# Fitting a nanobody to a helix and a strand

How can one binder satisfy both oily side chains and polar backbone? That is the problem at this site on a secreted protein from Alphaproteobacteria, where a hydrophobic stretch of helix lies near a strand. Nonpolar groups generally benefit from being covered, while polar groups need new hydrogen-bond partners when water is displaced.

The target sequence, which may be one domain of the protein, is: MIELFFVACLLTDPQACTDHSLLFEEQNGLFTCMLQGQNELARWSQTHPTVQVREWKCRYADQDERKA

The starting nanobody is: QVQLQESGGGLVAAGGSLRLSCAASGNTSGIEETGWYRQAPGKERELVASINKYGTIYYADSVKGRFTISRDNAKNTVYLAMASLKPEDTAVYYCAAIVPLDEPPPGVPALNAIYWGQGTQVTVSS

A model of the two together, with the target as the first chain:
């Protein structure tokens, strides 16, 4: 499972931001997410016209990042 | 910065074998995933195989069963062993590595970077 993690902020209030994730059952690791990420977020943004994506990254969703 | 140097390309008859190498130098400890791409003339670049830092491996359907990716951590080198080569495998093969970033670069909202090698030509004659 691959996570496209991103932060989206209101166009009318750029300090009002929320964290988002799109999950993919990609078998080809991070490369597809890295190369297609901007396109995926553009598609997401078409259905969320009040926000703008500020930053994003691709990571494995099955990593246990909460154990630290 | 990570630098990638491909080697092992060349001309081979159909049914033959080649082994590509991708030697990484620089700040290699941060590499999340290394992979091989290929681009044939007039075609889009396609992912062929990849291996991540946990050892998880991916192959494109078109090469599955014929190509093998492996890694030598002592040499910071990733290999692509190519067997049963077909004329359709003719392409420039690129090594690529994915590295996380602490801060996005100016004007680029991504917190990962891809580093690419210069490419090595593989030509399979019929």
């Amino acid at each position: 499972m691959i996570e496209l993690f991103f932060v989206a902020c209101l166009l009318t209030d750029p300090q009002a931001c929320t964290d988002h994730s799109l999950l993919f059952e990609e078998q080809n690791g991070l490369f597809t997410c890295m190369l297609q990420g901007q396109n995926e977020l553009a598609r997401w943004s078409q259905t969320h016209p009040t926000v703008q994506v500020r930053e994003w990254k691709c990571r494995y969703a099955d990593q246990d990042e909460r154990k630290a | 910065q990570v630098q990638l140097q491909e080697s092992g390309g060349g001309l081979v008859a159909a049914g033959g074998s080649l082994r590509l190498s991708c030697a990484a130098s620089g700040n290699t400890s941060g590499i999340e995933e290394t992979g091989w791409y290929r681009q044939a003339p007039g075609k889009e670049r396609e992912l062929v195989a990849s291996i991540n830092k946990y050892g998880t491996i991916y192959y494109a359907d078109s090469v599955k069963g014929r190509f093998t990716i492996s890694r030598d951590n002592a040499k910071n080198t990733v290999y692509l062993a190519m067997a049963s080569l077909k004329p359709e495998d003719t392409a420039v093969y690129y090594c690529a590595a994915i590295v996380p970033l602490d801060e996005p670069p100016p004007g680029v909202p991504a917190l990962n970077a891809i580093y690419w090698g210069q490419g090595t030509q593989v030509t399979v004659s019929s």

All structures and binding effects described here come from computation, not from measurement. Residues are numbered sequentially along each chain, without an antibody numbering scheme, and CDR1 to CDR3 are the nanobody's variable loops. Each trial is compared with the baseline, meaning the best design up to that point.

## Trial 1: P109I

Q: Binder Pro109, in CDR3, rests against target Trp56 and shares a backbone hydrogen bond with it. What does P109I do?

A: The calculation favors it, and Ile109 enters the baseline. Isoleucine keeps both interactions and also reaches target Arg54. Elsewhere, binder Leu111 gains contact with target Trp56, and binder Ile114 with target Phe31. A branched side chain suited to extended backbone may help the loop settle along the strand.

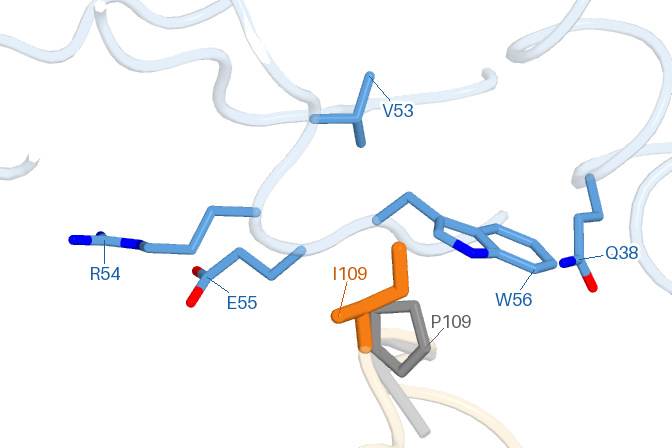
P109I is shown near target Arg54, Glu55 and Trp56, with the old side chain gray, the new one orange and target residues blue. In every panel, a dashed line is a polar contact in that particular model; the text counts only contacts that most of the models share.

## Trial 2: L111G

Q: Binder Leu111, in CDR3, lies along target Glu55, Trp56 and Lys57, with a backbone hydrogen bond to Trp56. How does L111G fare?

A: It ranks far worse and is dropped. The model cannot place this variant reliably. Glycine can still make backbone hydrogen bonds, but it offers no side chain to cover the strand and probably loosens the loop.

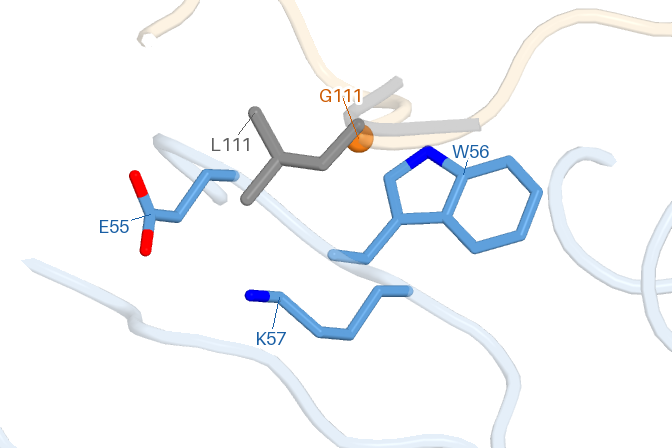
L111G is shown beside target Glu55, Trp56 and Lys57.

## Trial 3: E33G and S50L

Q: Binder Glu33, in CDR1, touches target Gly29, Leu30 and Phe31 and hydrogen-bonds to the Leu30 backbone and Tyr60. Binder Ser50, in CDR2, sits against Phe31. What follows from E33G with S50L?

A: The pair is much less likely to bind, by the model, so the baseline stands. No dependable bound arrangement emerges. Glycine removes a hydrogen-bonding side chain and leucine may crowd target Phe31, but their effects cannot be separated here.

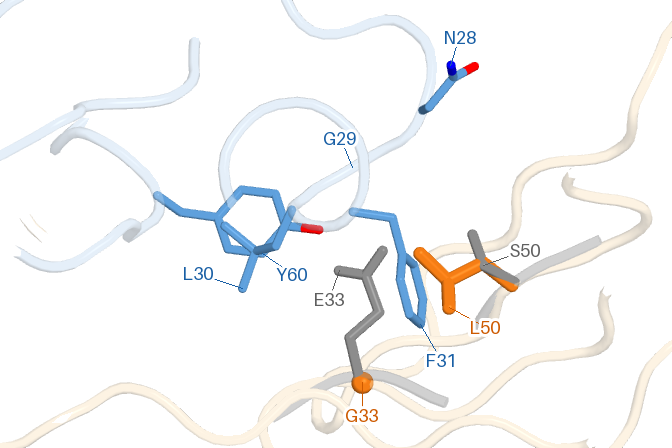
E33G and S50L are overlaid on the baseline pose near target Leu30, Phe31 and Tyr60.

## Trial 4: T56P and I98F

Q: Binder Thr56, in CDR2, has no consistent target contact, while binder Ile98, in CDR3, meets target Leu30, Phe31 and Met34. What about T56P with I98F?

A: By the score, the combination is far inferior, and neither substitution is kept. Its position on the target is uncertain. An aromatic ring may fit poorly against the helix, proline may distort CDR2, or both may contribute.

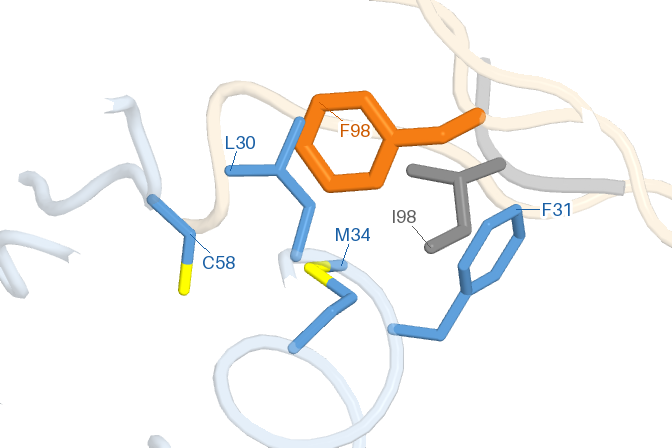
I98F is shown with target Leu30, Phe31, Met34 and Cys58.

## Trial 5: S50A

Q: Binder Ser50 touches target Phe31. What happens when S50A removes only its hydroxyl?

A: The calculation strongly disfavors this, and serine stays. Alanine still touches target Phe31, so the contacts do not explain the drop. The hydroxyl might support the nanobody's own structure or a local polar network.

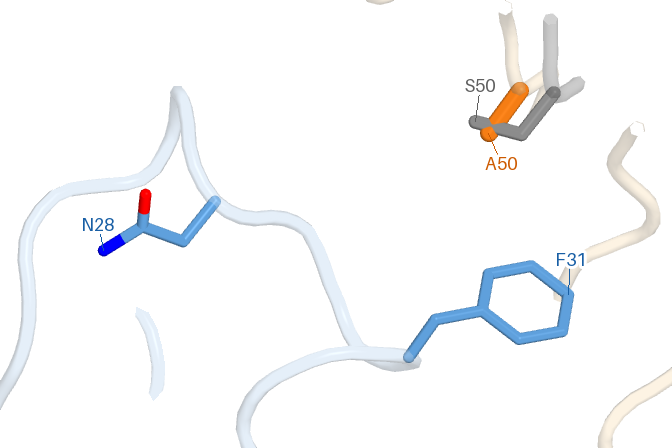
S50A is shown near target Asn28 and Phe31.

## Trial 6: I98L

Q: Binder Ile98 fits against target Leu30, Phe31 and Met34. How does its isomer compare in I98L?

A: Leucine ranks far worse and is set aside. The prediction settles on no trustworthy complex. Since size and hydrophobicity hardly change, shape is the likely issue. Isoleucine branches next to the backbone, unlike both leucine and the phenylalanine tried earlier.

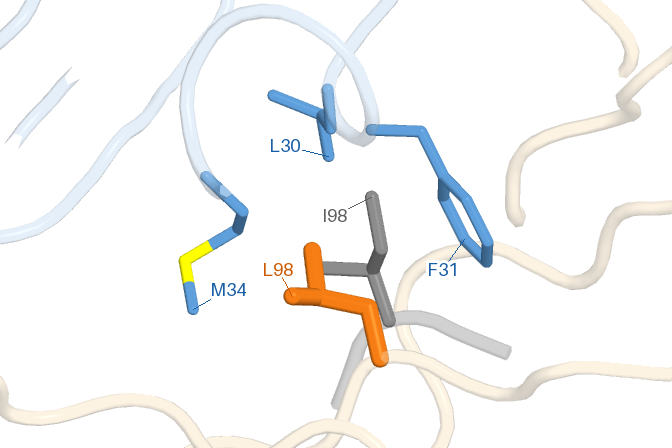
I98L is shown against target Leu30, Phe31 and Met34.

## Trial 7: E33N

Q: Binder Glu33 hydrogen-bonds to the target's Leu30 backbone and Tyr60. What is the effect of E33N, which supplies a shorter, neutral amide?

A: Predicted binding becomes much less likely, and the baseline is unchanged. The variant has no well-defined placement. The lost charge may matter, since a carboxylate is a strong acceptor for backbone NH and tyrosine hydroxyl groups.

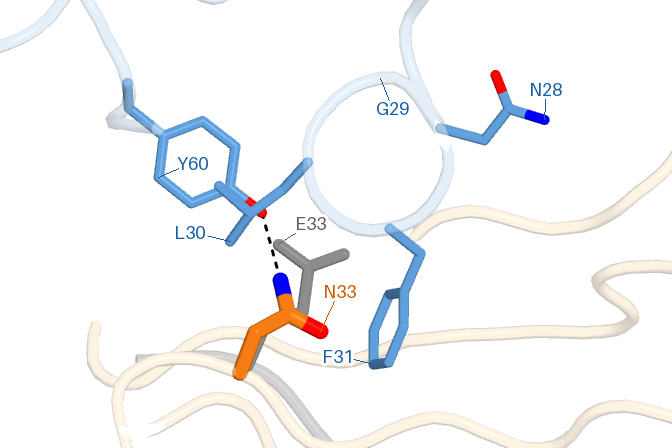
E33N is shown near target Gly29, Leu30, Phe31 and Tyr60.

## Trial 8: N112G

Q: Binder Asn112, in CDR3, contacts target Met34 and Lys57 and hydrogen-bonds to the Cys58 backbone. Where does N112G land?

A: It is far inferior by the score and is not carried forward. How it would sit on the target is unresolved. Removing the amide side chain probably breaks a link between helix and strand, while making the loop more flexible.

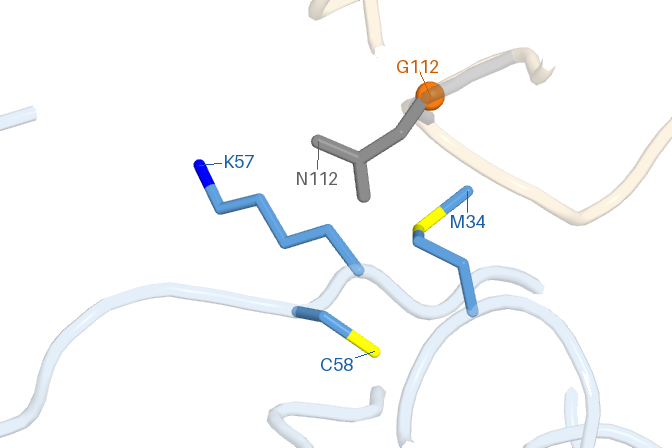
N112G is shown with target Met34, Lys57 and Cys58.

## Trial 9: L111E and I114P

Q: In CDR3, binder Leu111 runs along target Glu55, Trp56 and Lys57, and binder Ile114 covers target Phe31, Met34 and Leu35. What comes of L111E with I114P?

A: Together they are heavily disfavored by the calculation, and both are dropped. No reliable complex is predicted. The new glutamate could attract target Lys57 but could also repel Glu55, while proline restricts the backbone and offers less nonpolar reach. Either substitution could be responsible.

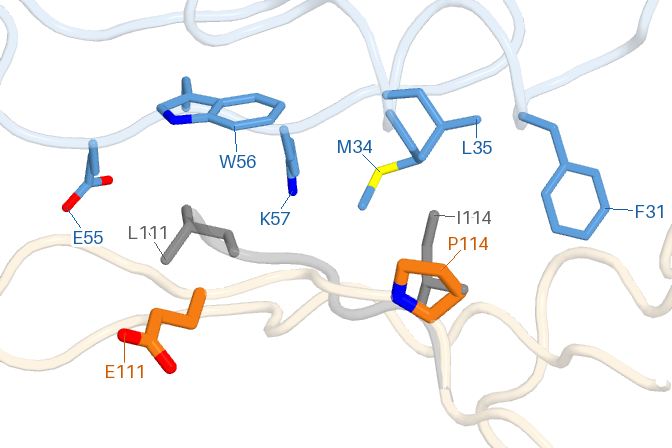
L111E and I114P are overlaid on the baseline pose beside target Phe31, Met34, Leu35, Glu55, Trp56 and Lys57.

## Trial 10: A113D

Q: Binder Ala113, in CDR3, only grazes target Met34. What does the model make of A113D?

A: The variant is much less likely to bind, by the model, so alanine remains. Its docking is uncertain, and the faint original contact explains little. Aspartate may bring a poorly solvated charge near the hydrophobic helix or alter the loop's shape.

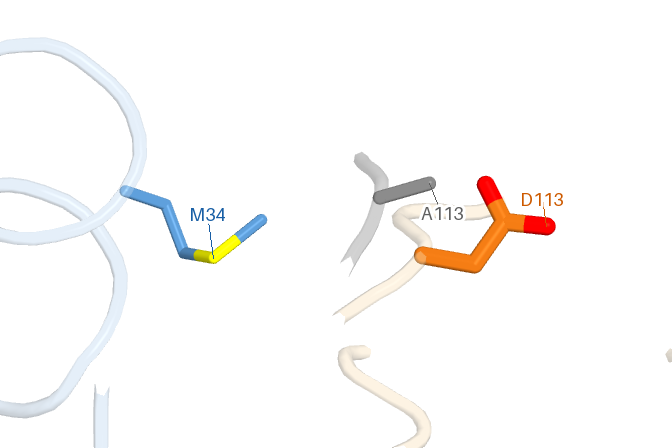
A113D is shown next to target Met34.

## Trial 11: I114S

Q: Binder Ile114 lies against target Phe31, Met34 and Leu35. How does the small, polar side chain of I114S compare?

A: It ranks far worse, leaving Ile114 in place. The model finds no convincing way to seat the variant. Serine probably leaves this oily patch poorly covered, a shortcoming that proline may have shared.

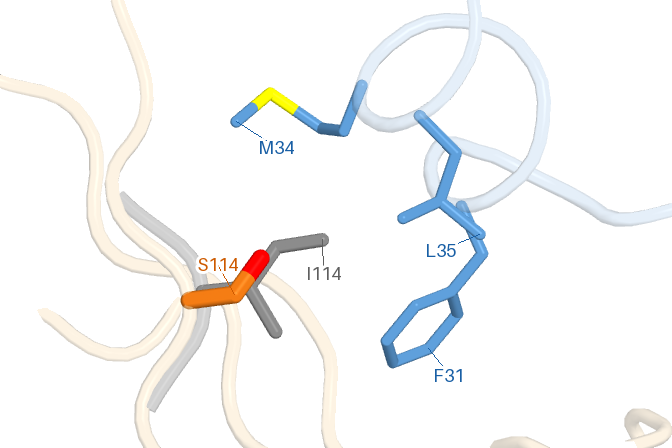
I114S is overlaid on the baseline pose near target Phe31, Met34 and Leu35.

## Trial 12: Y58E

Q: Binder Tyr58, in CDR2, leans on target loop residues Gln27 and Asn28. What does Y58E change?

A: The result is inferior by the score and is not kept. Glutamate still touches target Gln27 but loses Asn28, and binder framework residue Leu47 loses contact with target Phe31. The broad tyrosine ring may cover this loop better and steady the neighboring interface.

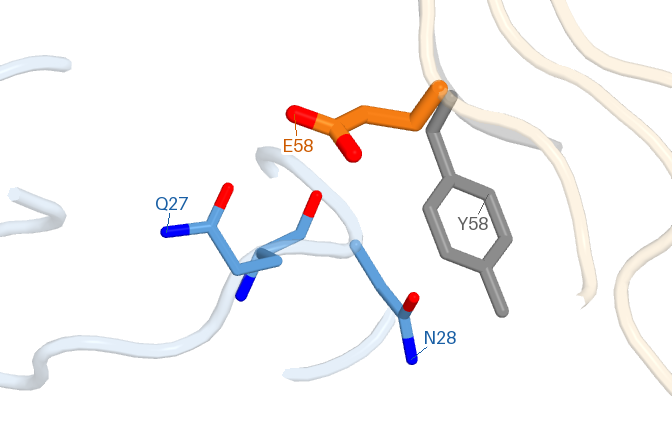
Y58E is shown beside target Gln27 and Asn28.

## Trial 13: E32L and E33D

Q: In CDR1, binder Glu32 brushes target Leu30 and Cys58, while binder Glu33 touches target Gly29, Leu30 and Phe31 and hydrogen-bonds to the Leu30 backbone and Tyr60. How does E32L with E33D fare?

A: The pair is favored by the calculation and joins Ile109 in the baseline. Leu32 makes firmer contact with target Leu30. Asp33 keeps the hydrogen bonds and, although it no longer touches target Gly29, rests against Leu30, Phe31 and Tyr60. Binder Tyr54 also gains contact with target Tyr60.

Neither substitution can take the credit alone, though leucine plausibly suits its nonpolar neighbor. Aspartate is about as long as the asparagine in trial 7, which suggests that charge matters more than length at position 33, with the caveat that position 32 also differs.

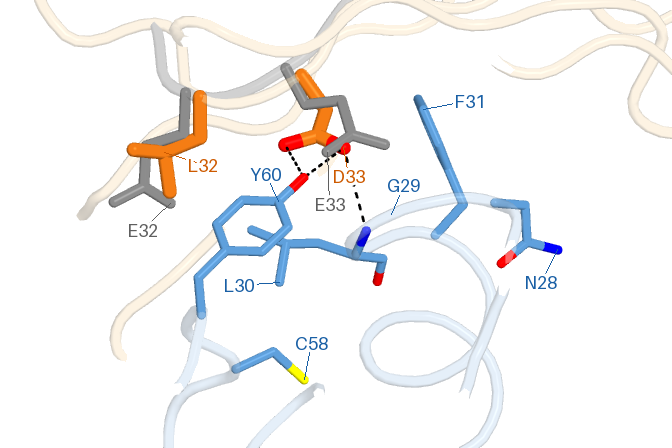
E32L and E33D are shown near target Leu30, Phe31, Cys58 and Tyr60.

## Trial 14: T34Y

Q: Binder Thr34, in CDR1, makes only glancing contact with target Phe31. What happens with the larger ring of T34Y?

A: It ranks about the same, and the baseline keeps threonine. Tyrosine also just skims target Phe31, so its extra bulk probably points away from the interface.

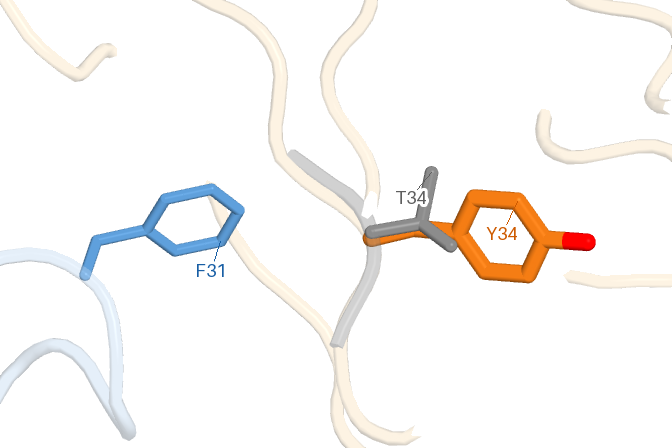
T34Y is shown near target Phe31.

## Trial 15: N112Q

Q: Binder Asn112 touches target Met34 and Lys57 and hydrogen-bonds to the Cys58 backbone. What does lengthening it with N112Q do?

A: By the model, the variant is more likely to bind, and Gln112 enters the baseline. It keeps the same partners, while binder Tyr54 loses its contact with target Tyr60. These contacts do not explain the gain. Glutamine retains the amide that glycine lacked, and its extra methylene may ease the hydrogen-bond geometry.

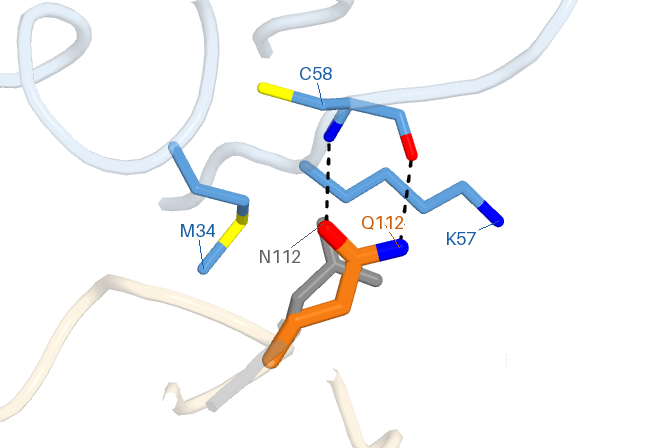
N112Q is shown with target Met34, Lys57 and Cys58.

## Trial 16: N52E

Q: Binder Asn52, in CDR2, both touches and hydrogen-bonds to target Tyr60. What is the outcome of N52E?

A: The calculation disfavors it, so asparagine stays. Glutamate still touches target Tyr60 and forms a salt bridge with target Arg66, but the hydrogen bond to Tyr60 disappears, as does the contact between binder Leu47 and target Phe31. The new ion pair apparently does not repay those losses.

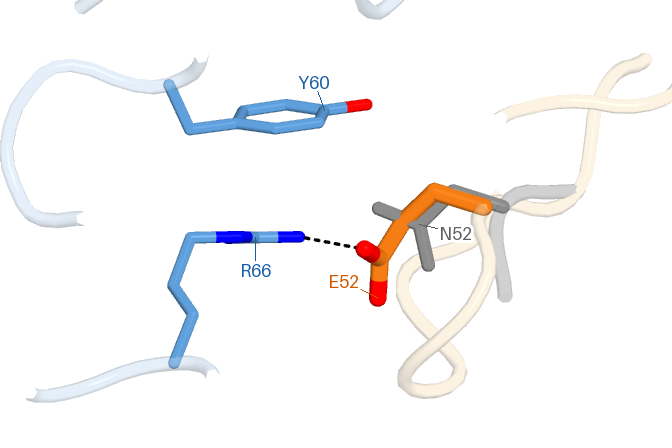
N52E is shown with target Tyr60 and Arg66.

## The resulting design

The best design overall comes from trial 15 and carries E32L, E33D, P109I and N112Q. It ranks far better than the starting nanobody, and its interface is predicted with confidence.

Its sequence is: QVQLQESGGGLVAAGGSLRLSCAASGNTSGILDTGWYRQAPGKERELVASINKYGTIYYADSVKGRFTISRDNAKNTVYLAMASLKPEDTAVYYCAAIVPLDEPPPGVIALQAIYWGQGTQVTVSS

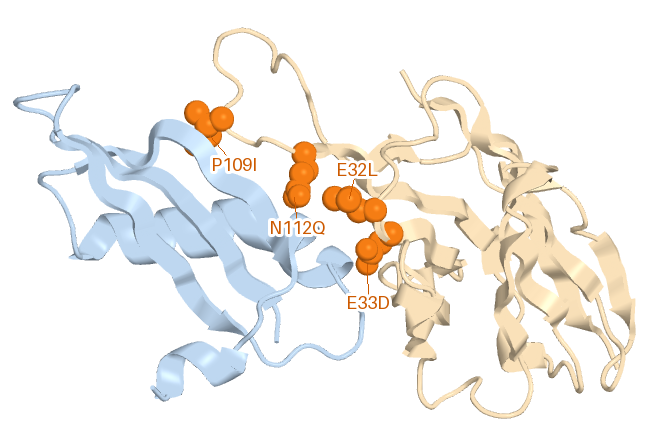
The final complex is shown with the target pale blue, the binder pale orange and the side chains that differ from the start as orange spheres.

## What this target wants

At the target helix, the predictions favor closely fitted hydrophobic cover for Leu30, Phe31, Met34 and Leu35. Binder Ile98 and Ile114 supply much of it, with Leu32, Tyr37, Leu47 and Ala96 alongside. Shape appears to matter at position 98, where even leucine is disfavored.

Along the target strand, they favor nonpolar side chains at binder positions 109 and 111, whose backbones pair with target Trp56. In the final model, Ile109 also extends over target Val53 and Arg54. An amide at position 112, preferably glutamine, reaches the target's Cys58 backbone.

The favored polar anchors are a carboxylate at binder position 33, for the target's Leu30 backbone and Tyr60, and asparagine at 52, also for Tyr60. Serine is preferred at binder position 50, and tyrosine at 58 over the target loop.

The calculations argue against glycine at binder positions 111 and 112, a small polar residue at 114, a neutral amide at 33, and acidic replacements at 52, 58 and 113.